# Reading a minibinder interface on YtrA

The binder covers a patch of helices and loops on YtrA, a bacterial helix-turn-helix transcriptional repressor. This surface mixes positively charged side chains, small polar groups and exposed nonpolar residues.

Target sequence: MPPLQCHLDRHSGVPVYRQIVDQVRFQVAAGTLAVGAELPSTRQIAADHGVNPMTVSKAYSELERLGVIERRPGKPSVVAARTPDAREADERQELERALEPAASAIRQLGVDLEVAIDVLRQLLKDS

Starting binder, 65 residues: PPLTAEERYDFVEEEYLRKAAPIADREYERALARDPGVDEDDFSDRMYAEMRERIERLAREALAQ

Computed backbone of the complex, before any changes:
Amino acid sequence: MPPLQCHLDRHSGVPVYRQIVDQVRFQVAAGTLAVGAELPSTRQIAADHGVNPMTVSKAYSELERLGVIERRPGKPSVVAARTPDAREADERQELERALEPAASAIRQLGVDLEVAIDVLRQLLKDS
Amino acid sequence: PPLTAEERYDFVEEEYLRKAAPIADREYERALARDPGVDEDDFSDRMYAEMRERIERLAREALAQ
């Protein structure tokens, strides 16, 4: 199973714990981090990225609150099993979050909706 | 097999930090109310530095048993 991959930027203006939460949620929603996959210890992530373990622990607690992971005393945290409805809701929420900057730009530019959709279609074809 | 010293330290630290989280959150909110420019990651570093000696002491006590 592929390991959790985090790319953390202390200077991005986003708190590090939020970056961890967002990246774990995305990898779970995308399926690159499978149900039952073990997450690294808070100390391991902290050491690997030069952040303190309290920040990582906060991120893991938030992920647990969201139902994304299950924390287990004395054992590694694991990606939680989700119902199909919960998975679909997570996927939609992650897509909405990813598209929000583009939606903001479209509103500011005053671009017609159909034009914006056509641009998005073209971008997806170029992948 | 028994936990290594590092694994036992990790367990002690994770348990401590999990219990400390609501207190740390309240302290950050108070700091933010006094100074909206306080950086959350800098504050977290200071809070963890204050906790670290206590965590190390608890981990040593757990190993001594």

All structures and effects here come from computational prediction, not measurement, and real binding may differ. Each round mutates the current lead, the best design so far, beginning with the starting binder.

## Round 1

Problem: Binder E14 hydrogen-bonds to target T42, while binder D45 pairs with target R10 and hydrogen-bonds to target N52. What does E14Y+D45P do?

Solution: The variant ranks far worse and has no reliable predicted placement. Proline probably distorts helix 2 while removing D45's polar contacts, though the two mutations are not separated.

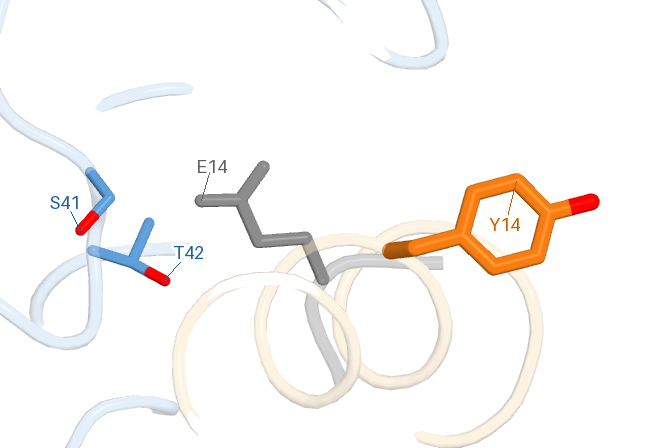
E14Y laid onto the lead's pose near target S41 and T42, with the old side chain gray, the new one orange and target residues blue. Here and below, any dashes link polar atoms that lie close in one sampled model; only those that persist from model to model count as bonds in the text.

## Round 2

Problem: E6, in binder helix 1, only grazes target R43. How does E6R fare?

Solution: It is expected to hurt, and the binder's position becomes uncertain. A positive charge near target R43 may replace attraction with repulsion.

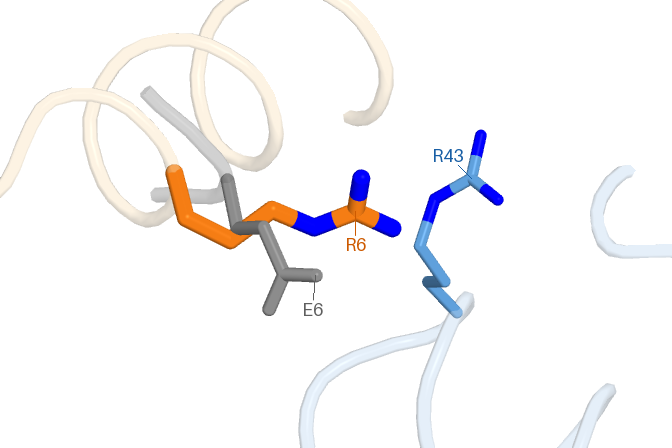
E6R beside target R43.

## Round 3

Problem: R18, in binder helix 1, makes marginal contact with target S57 and R71. What follows from R18G?

Solution: The predicted effect is negative, with no clear bound arrangement. Such faint contacts explain little, but flexible glycine may destabilize the helix.

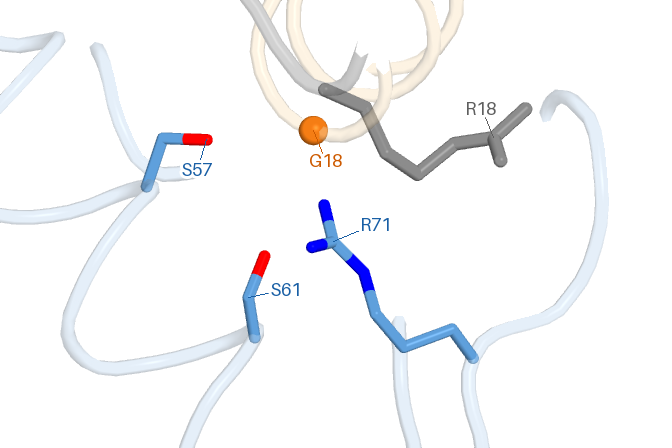
R18G with target S57, S61 and R71.

## Round 4

Problem: Binder E13 rests against target P53, and binder E14 hydrogen-bonds to target T42. How does E13D+E14Y compare with the current lead?

Solution: It ranks about the same and is not kept. D13 forms a salt bridge with target R43, and Y14 lies against target R71 and P73. Elsewhere, binder E40 loses contact with target Y17, as do binder M47 and M51 with target M54. Gains and losses may cancel. Tolerance of Y14 here points toward D45P as the trouble in round 1.

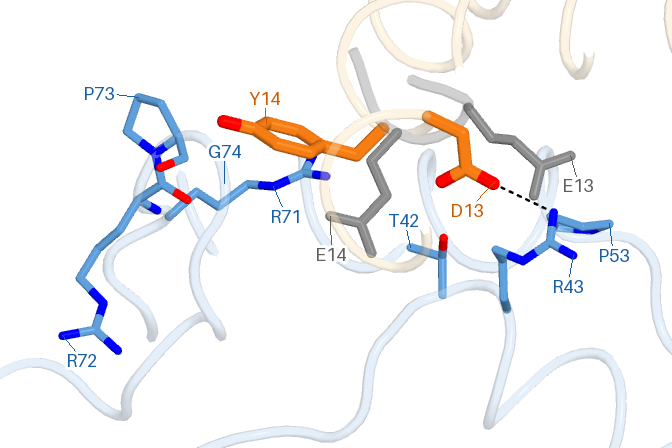
E13D+E14Y with target T42, R43, P53, R71 and P73.

## Round 5

Problem: M51, in binder helix 2, touches target M54. What is the effect of M51F?

Solution: The result is a poorer predicted binder that cannot be placed confidently. A rigid ring may fit against M54 less readily than flexible methionine does.

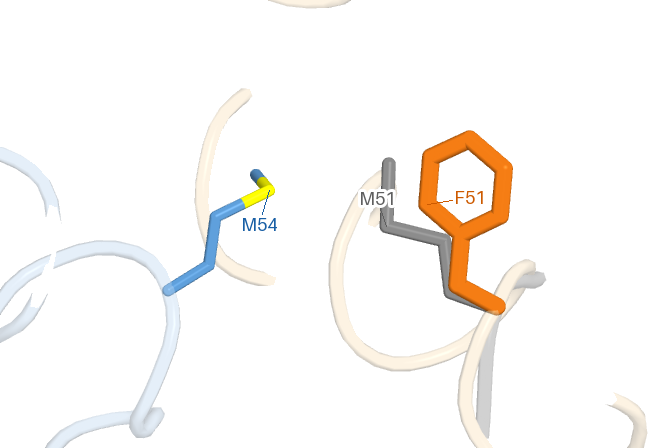
M51F laid onto the lead's pose beside target M54.

## Round 6

Problem: Y48, in binder helix 2, lies across target N52, P53 and M54. What happens with Y48S?

Solution: It ranks worse, and no dependable complex emerges. Serine keeps a hydroxyl but is probably too small to cover the surface beneath the ring.

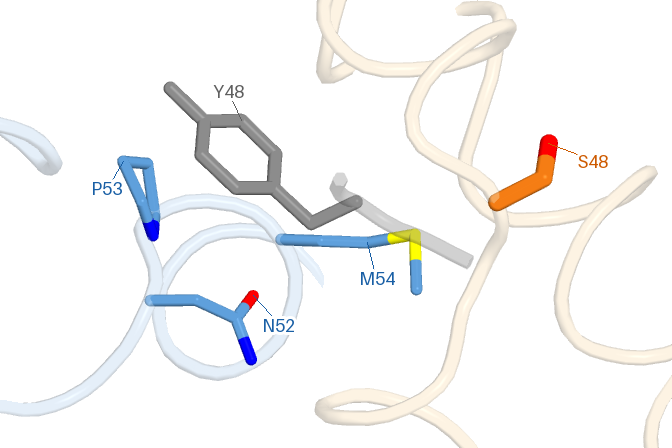
Y48S laid onto the lead's pose with target N52, P53 and M54.

## Round 7

Problem: Binder E6 sits at the fringe of target R43. What does E6Q, similar in size but neutral, do?

Solution: It is expected to reduce affinity, and its contacts are uncertain. Together with E6R, this suggests that negative charge is useful here even without close contact.

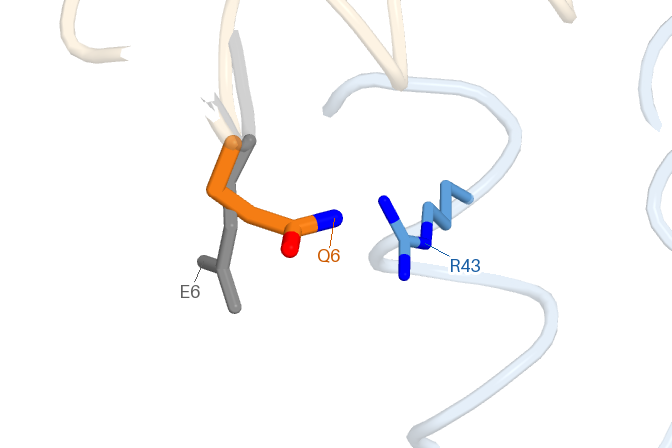
E6Q laid onto the lead's pose near target R43.

## Round 8

Problem: D10, in binder helix 1, presses against target R43 and forms a salt bridge with it. How does D10S fare?

Solution: The mutation is expected to hurt, leaving the binding mode unresolved. Serine probably gives up both charge attraction and some contact surface.

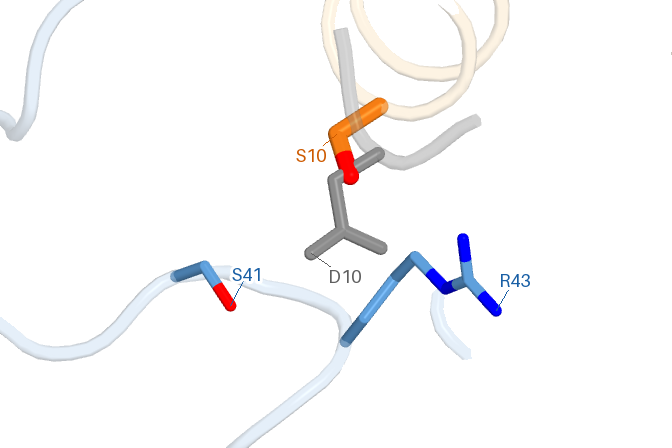
D10S with target S41 and R43.

## Round 9

Problem: Binder A24 touches target M54. Binder D41 nestles against target P15 and V16, hydrogen-bonds to the V16 backbone and makes a backbone hydrogen bond to target R10. What does A24M+D41P do?

Solution: The pair ranks worse, without a trustworthy placement. Proline cannot reproduce aspartate's side-chain hydrogen bond, and methionine may crowd target M54. Either could be responsible.

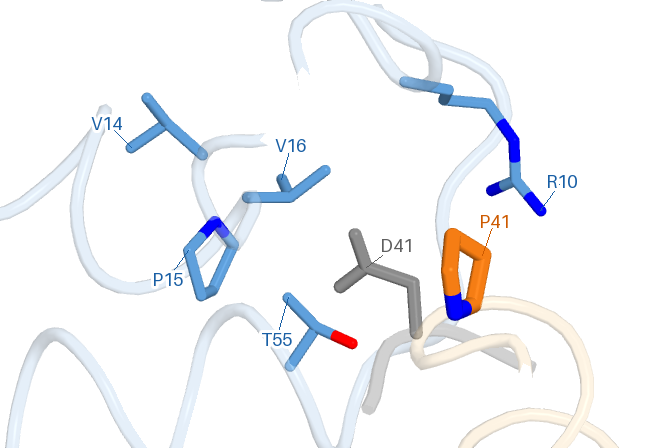
D41P with target R10, V14, P15, V16 and T55.

## Round 10

Problem: Binder E6 brushes target R43, and binder Y48 covers target N52, P53 and M54. What comes of E6D+Y48I?

Solution: The predicted effect is strongly negative, and the interface is undefined. Since E6D preserves the charge, replacing the broad ring with branched isoleucine is the likelier cause, although it is not isolated.

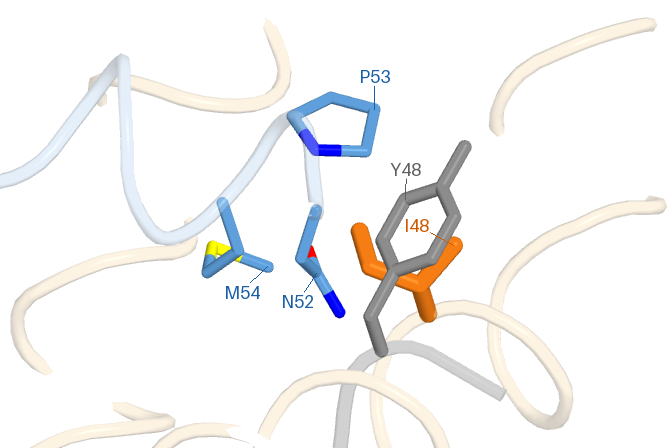
Y48I with target N52, P53 and M54.

## Round 11

Problem: F11, in binder helix 1, leans on target loop residues P73 and G74. What does adding a hydroxyl through F11Y do?

Solution: The variant ranks far better and becomes the current lead. Y11 hydrogen-bonds to the backbone of target S41 and contacts target S41, G74, K75 and P76. Binder D10 and E14 also gain contact with S41, D10 with a hydrogen bond.

The hydroxyl probably anchors the ring between two target loops. That appears to outweigh the loss of binder D10's salt bridge, binder Y9's contact with target R43 and binder E13's contact with target P53.

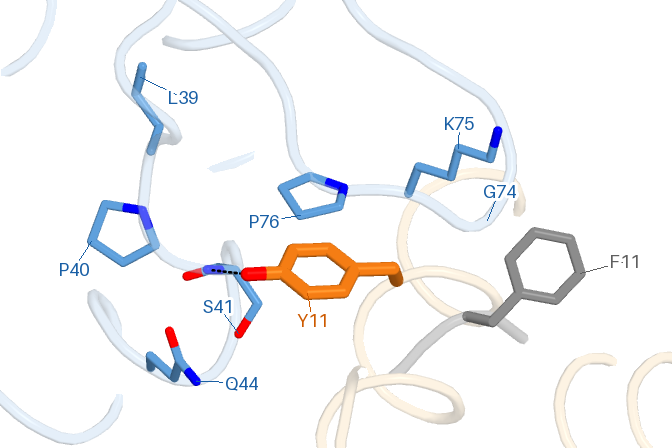
F11Y with target L39, P40, S41, G74, K75 and P76.

## Round 12

Problem: Binder Y11 bridges target S41 and the G74–P76 loop. Binder R18 makes a backbone hydrogen bond to target S57 and touches the like-charged target R71. How does Y11Q+R18Q fare?

Solution: It is a far poorer predicted binder, with no settled position. Glutamine can hydrogen-bond but lacks tyrosine's flat face, a loss that may outweigh any relief of repulsion at position 18. Neither mutation is tested alone.

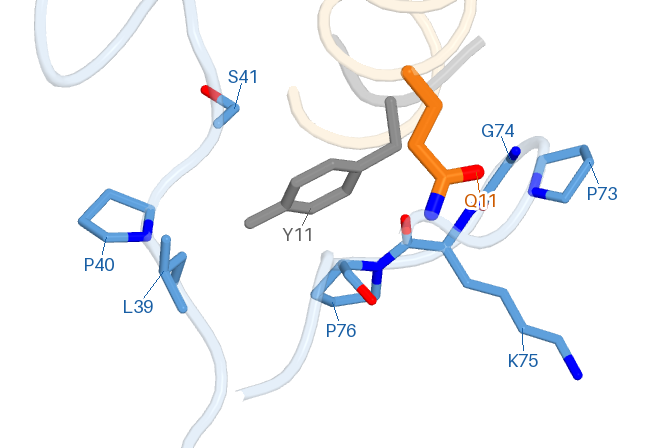
Y11Q laid onto the lead's pose near target S41, G74, K75 and P76.

## Round 13

Problem: Binder E14 contacts target S41 and T42 and hydrogen-bonds to the T42 backbone. Binder A20 scarcely reaches target M54. What does E14K+A20L do?

Solution: It ranks far worse. K14 hydrogen-bonds to the backbone of target K75 instead, and L20 finds no consistent partner. Binder D10 regains its salt bridge with target R43 but loses its hydrogen bond to target S41, and neither binder D10 nor Y11 still packs against S41. Lysine cannot accept a backbone hydrogen bond, which may unsettle this network, though A20L could contribute.

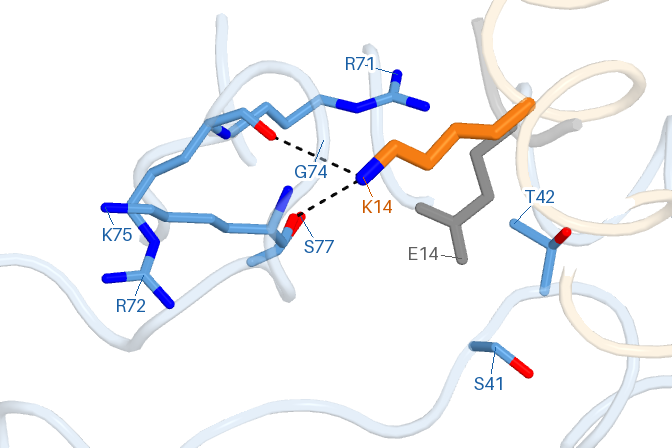
E14K with target S41, T42, R71 and K75.

## Round 14

Problem: Binder Y11 hydrogen-bonds to the backbone of target S41, and binder D45 engages target R10 and N52. What follows from Y11L+D45E?

Solution: The pair is expected to reduce affinity sharply, and no contacts can be assigned reliably. Leucine lacks both ring and hydroxyl, while the longer glutamate may misalign its charge. Their shares are unknown.

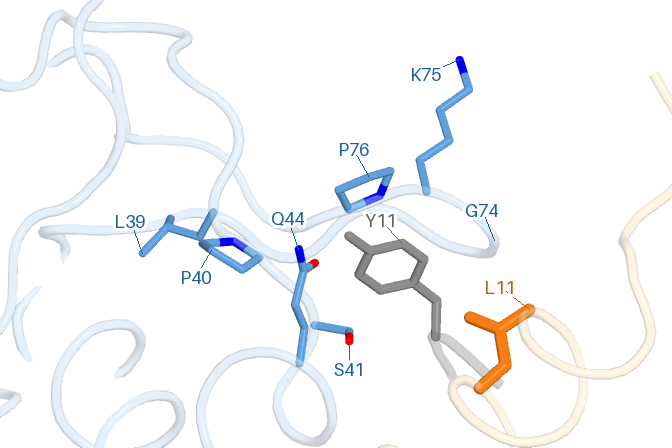
Y11L with target L39, S41, G74, K75 and P76.

## Round 15

Problem: S44, in binder helix 2, hydrogen-bonds to target N52 and T55. What happens with S44F?

Solution: It is expected to hurt badly, and no convincing complex forms in the prediction. Phenylalanine cannot make those side-chain bonds and is probably too bulky for this close approach.

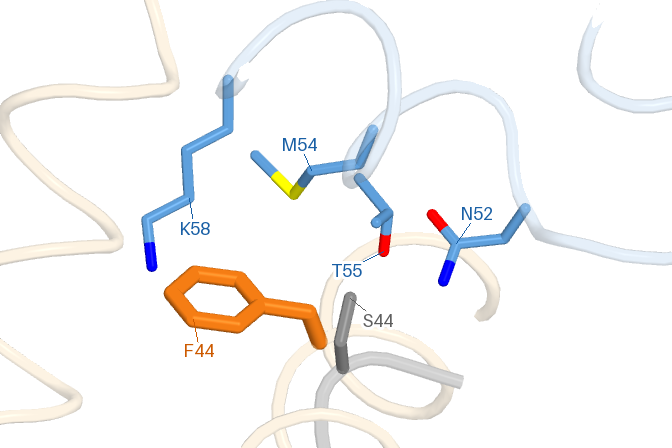
S44F with target N52, M54, T55 and K58.

## Round 16

Problem: In the current lead, binder E13 forms a salt bridge with target R43. Binder E14 touches target S41 and hydrogen-bonds to the backbone of target T42. How does E13F+E14D fare?

Solution: It ranks better and becomes the current lead, retaining Y11. F13 lies against target R43 and P53, while D14 keeps glutamate's contacts and adds another hydrogen bond to T42. Target R43 regains binder Y9 and its salt bridge with binder D10, and binder E15 bonds to the backbone of target G74. Binder R18 and Y48 lose hydrogen bonds to target S57 and R43, respectively, and binder D25 stops packing against target K58.

The ring may add useful nonpolar contact and the shorter acid may fit T42 more closely, but neither earns the credit alone.

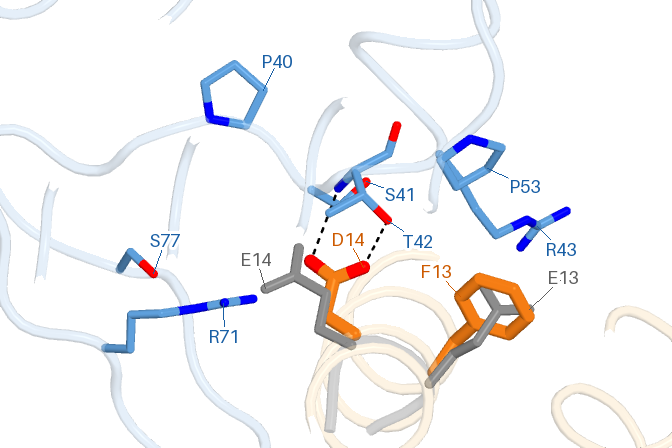
E13F+E14D with target S41, T42, R43 and P53.

## Round 17

Problem: Binder L17 sits among target T42, P53, M54 and S57, and binder D45 bonds to target R10 and N52. What does L17F+D45L do?

Solution: The predicted effect is strongly negative, with the placement left uncertain. Phenylalanine may overfill leucine's niche, and L45 cannot make aspartate's polar contacts. Either or both may matter.

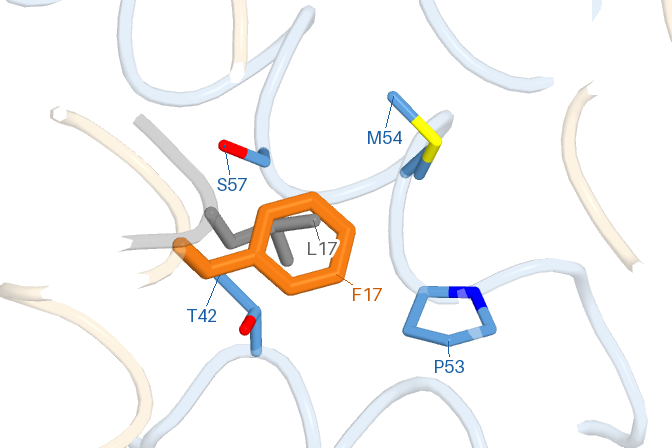
L17F with target T42, P53, M54 and S57.

## What this target wants from a binder

The best design carries F11Y+E13F+E14D. It ranks far better than the start and has a confidently predicted interface.

Final sequence: PPLTAEERYDYVFDEYLRKAAPIADREYERALARDPGVDEDDFSDRMYAEMRERIERLAREALAQ

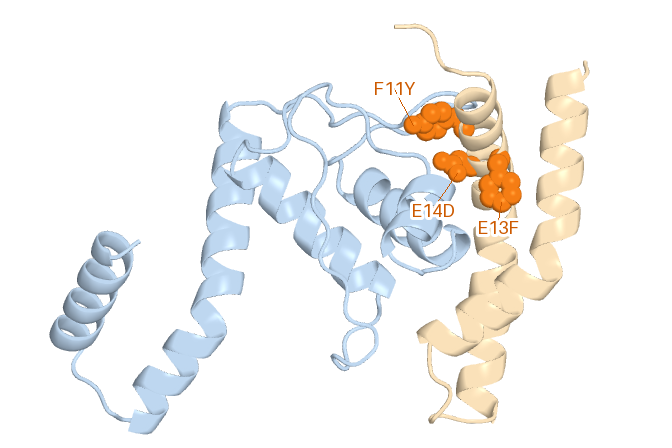
The final complex, with the target pale blue, the binder pale orange and side chains that differ from the start as orange spheres.

On binder helix 1, the predictions most clearly favor tyrosine at 11. Its ring meets the target's G74–P76 loop, and its hydrogen bond goes to the backbone of target L39 in the final design. They also favor binder F13 and D14 as a pair, facing target R43, P53 and T42, and acids at binder positions 6 and 10 near target R43.

Around target P53 and M54, the favored binder offers leucine at 17, a broad aromatic ring at 48 and flexible methionine at 51. Helix 2 adds a small hydrogen-bonding serine at 44 for target N52 and T55, and aspartates at 41 and 45 for target V16 and R10. The evidence for positions 17, 41 and 45 comes only from paired mutations.

The predictions disfavor removing the acids at binder positions 6 and 10, placing phenylalanine at 44 or 51, and shrinking Y48. Variants that lose the ring at 11, carry lysine at 14, or put glycine or proline at the tested helical positions also rank lower, though mostly alongside a second mutation.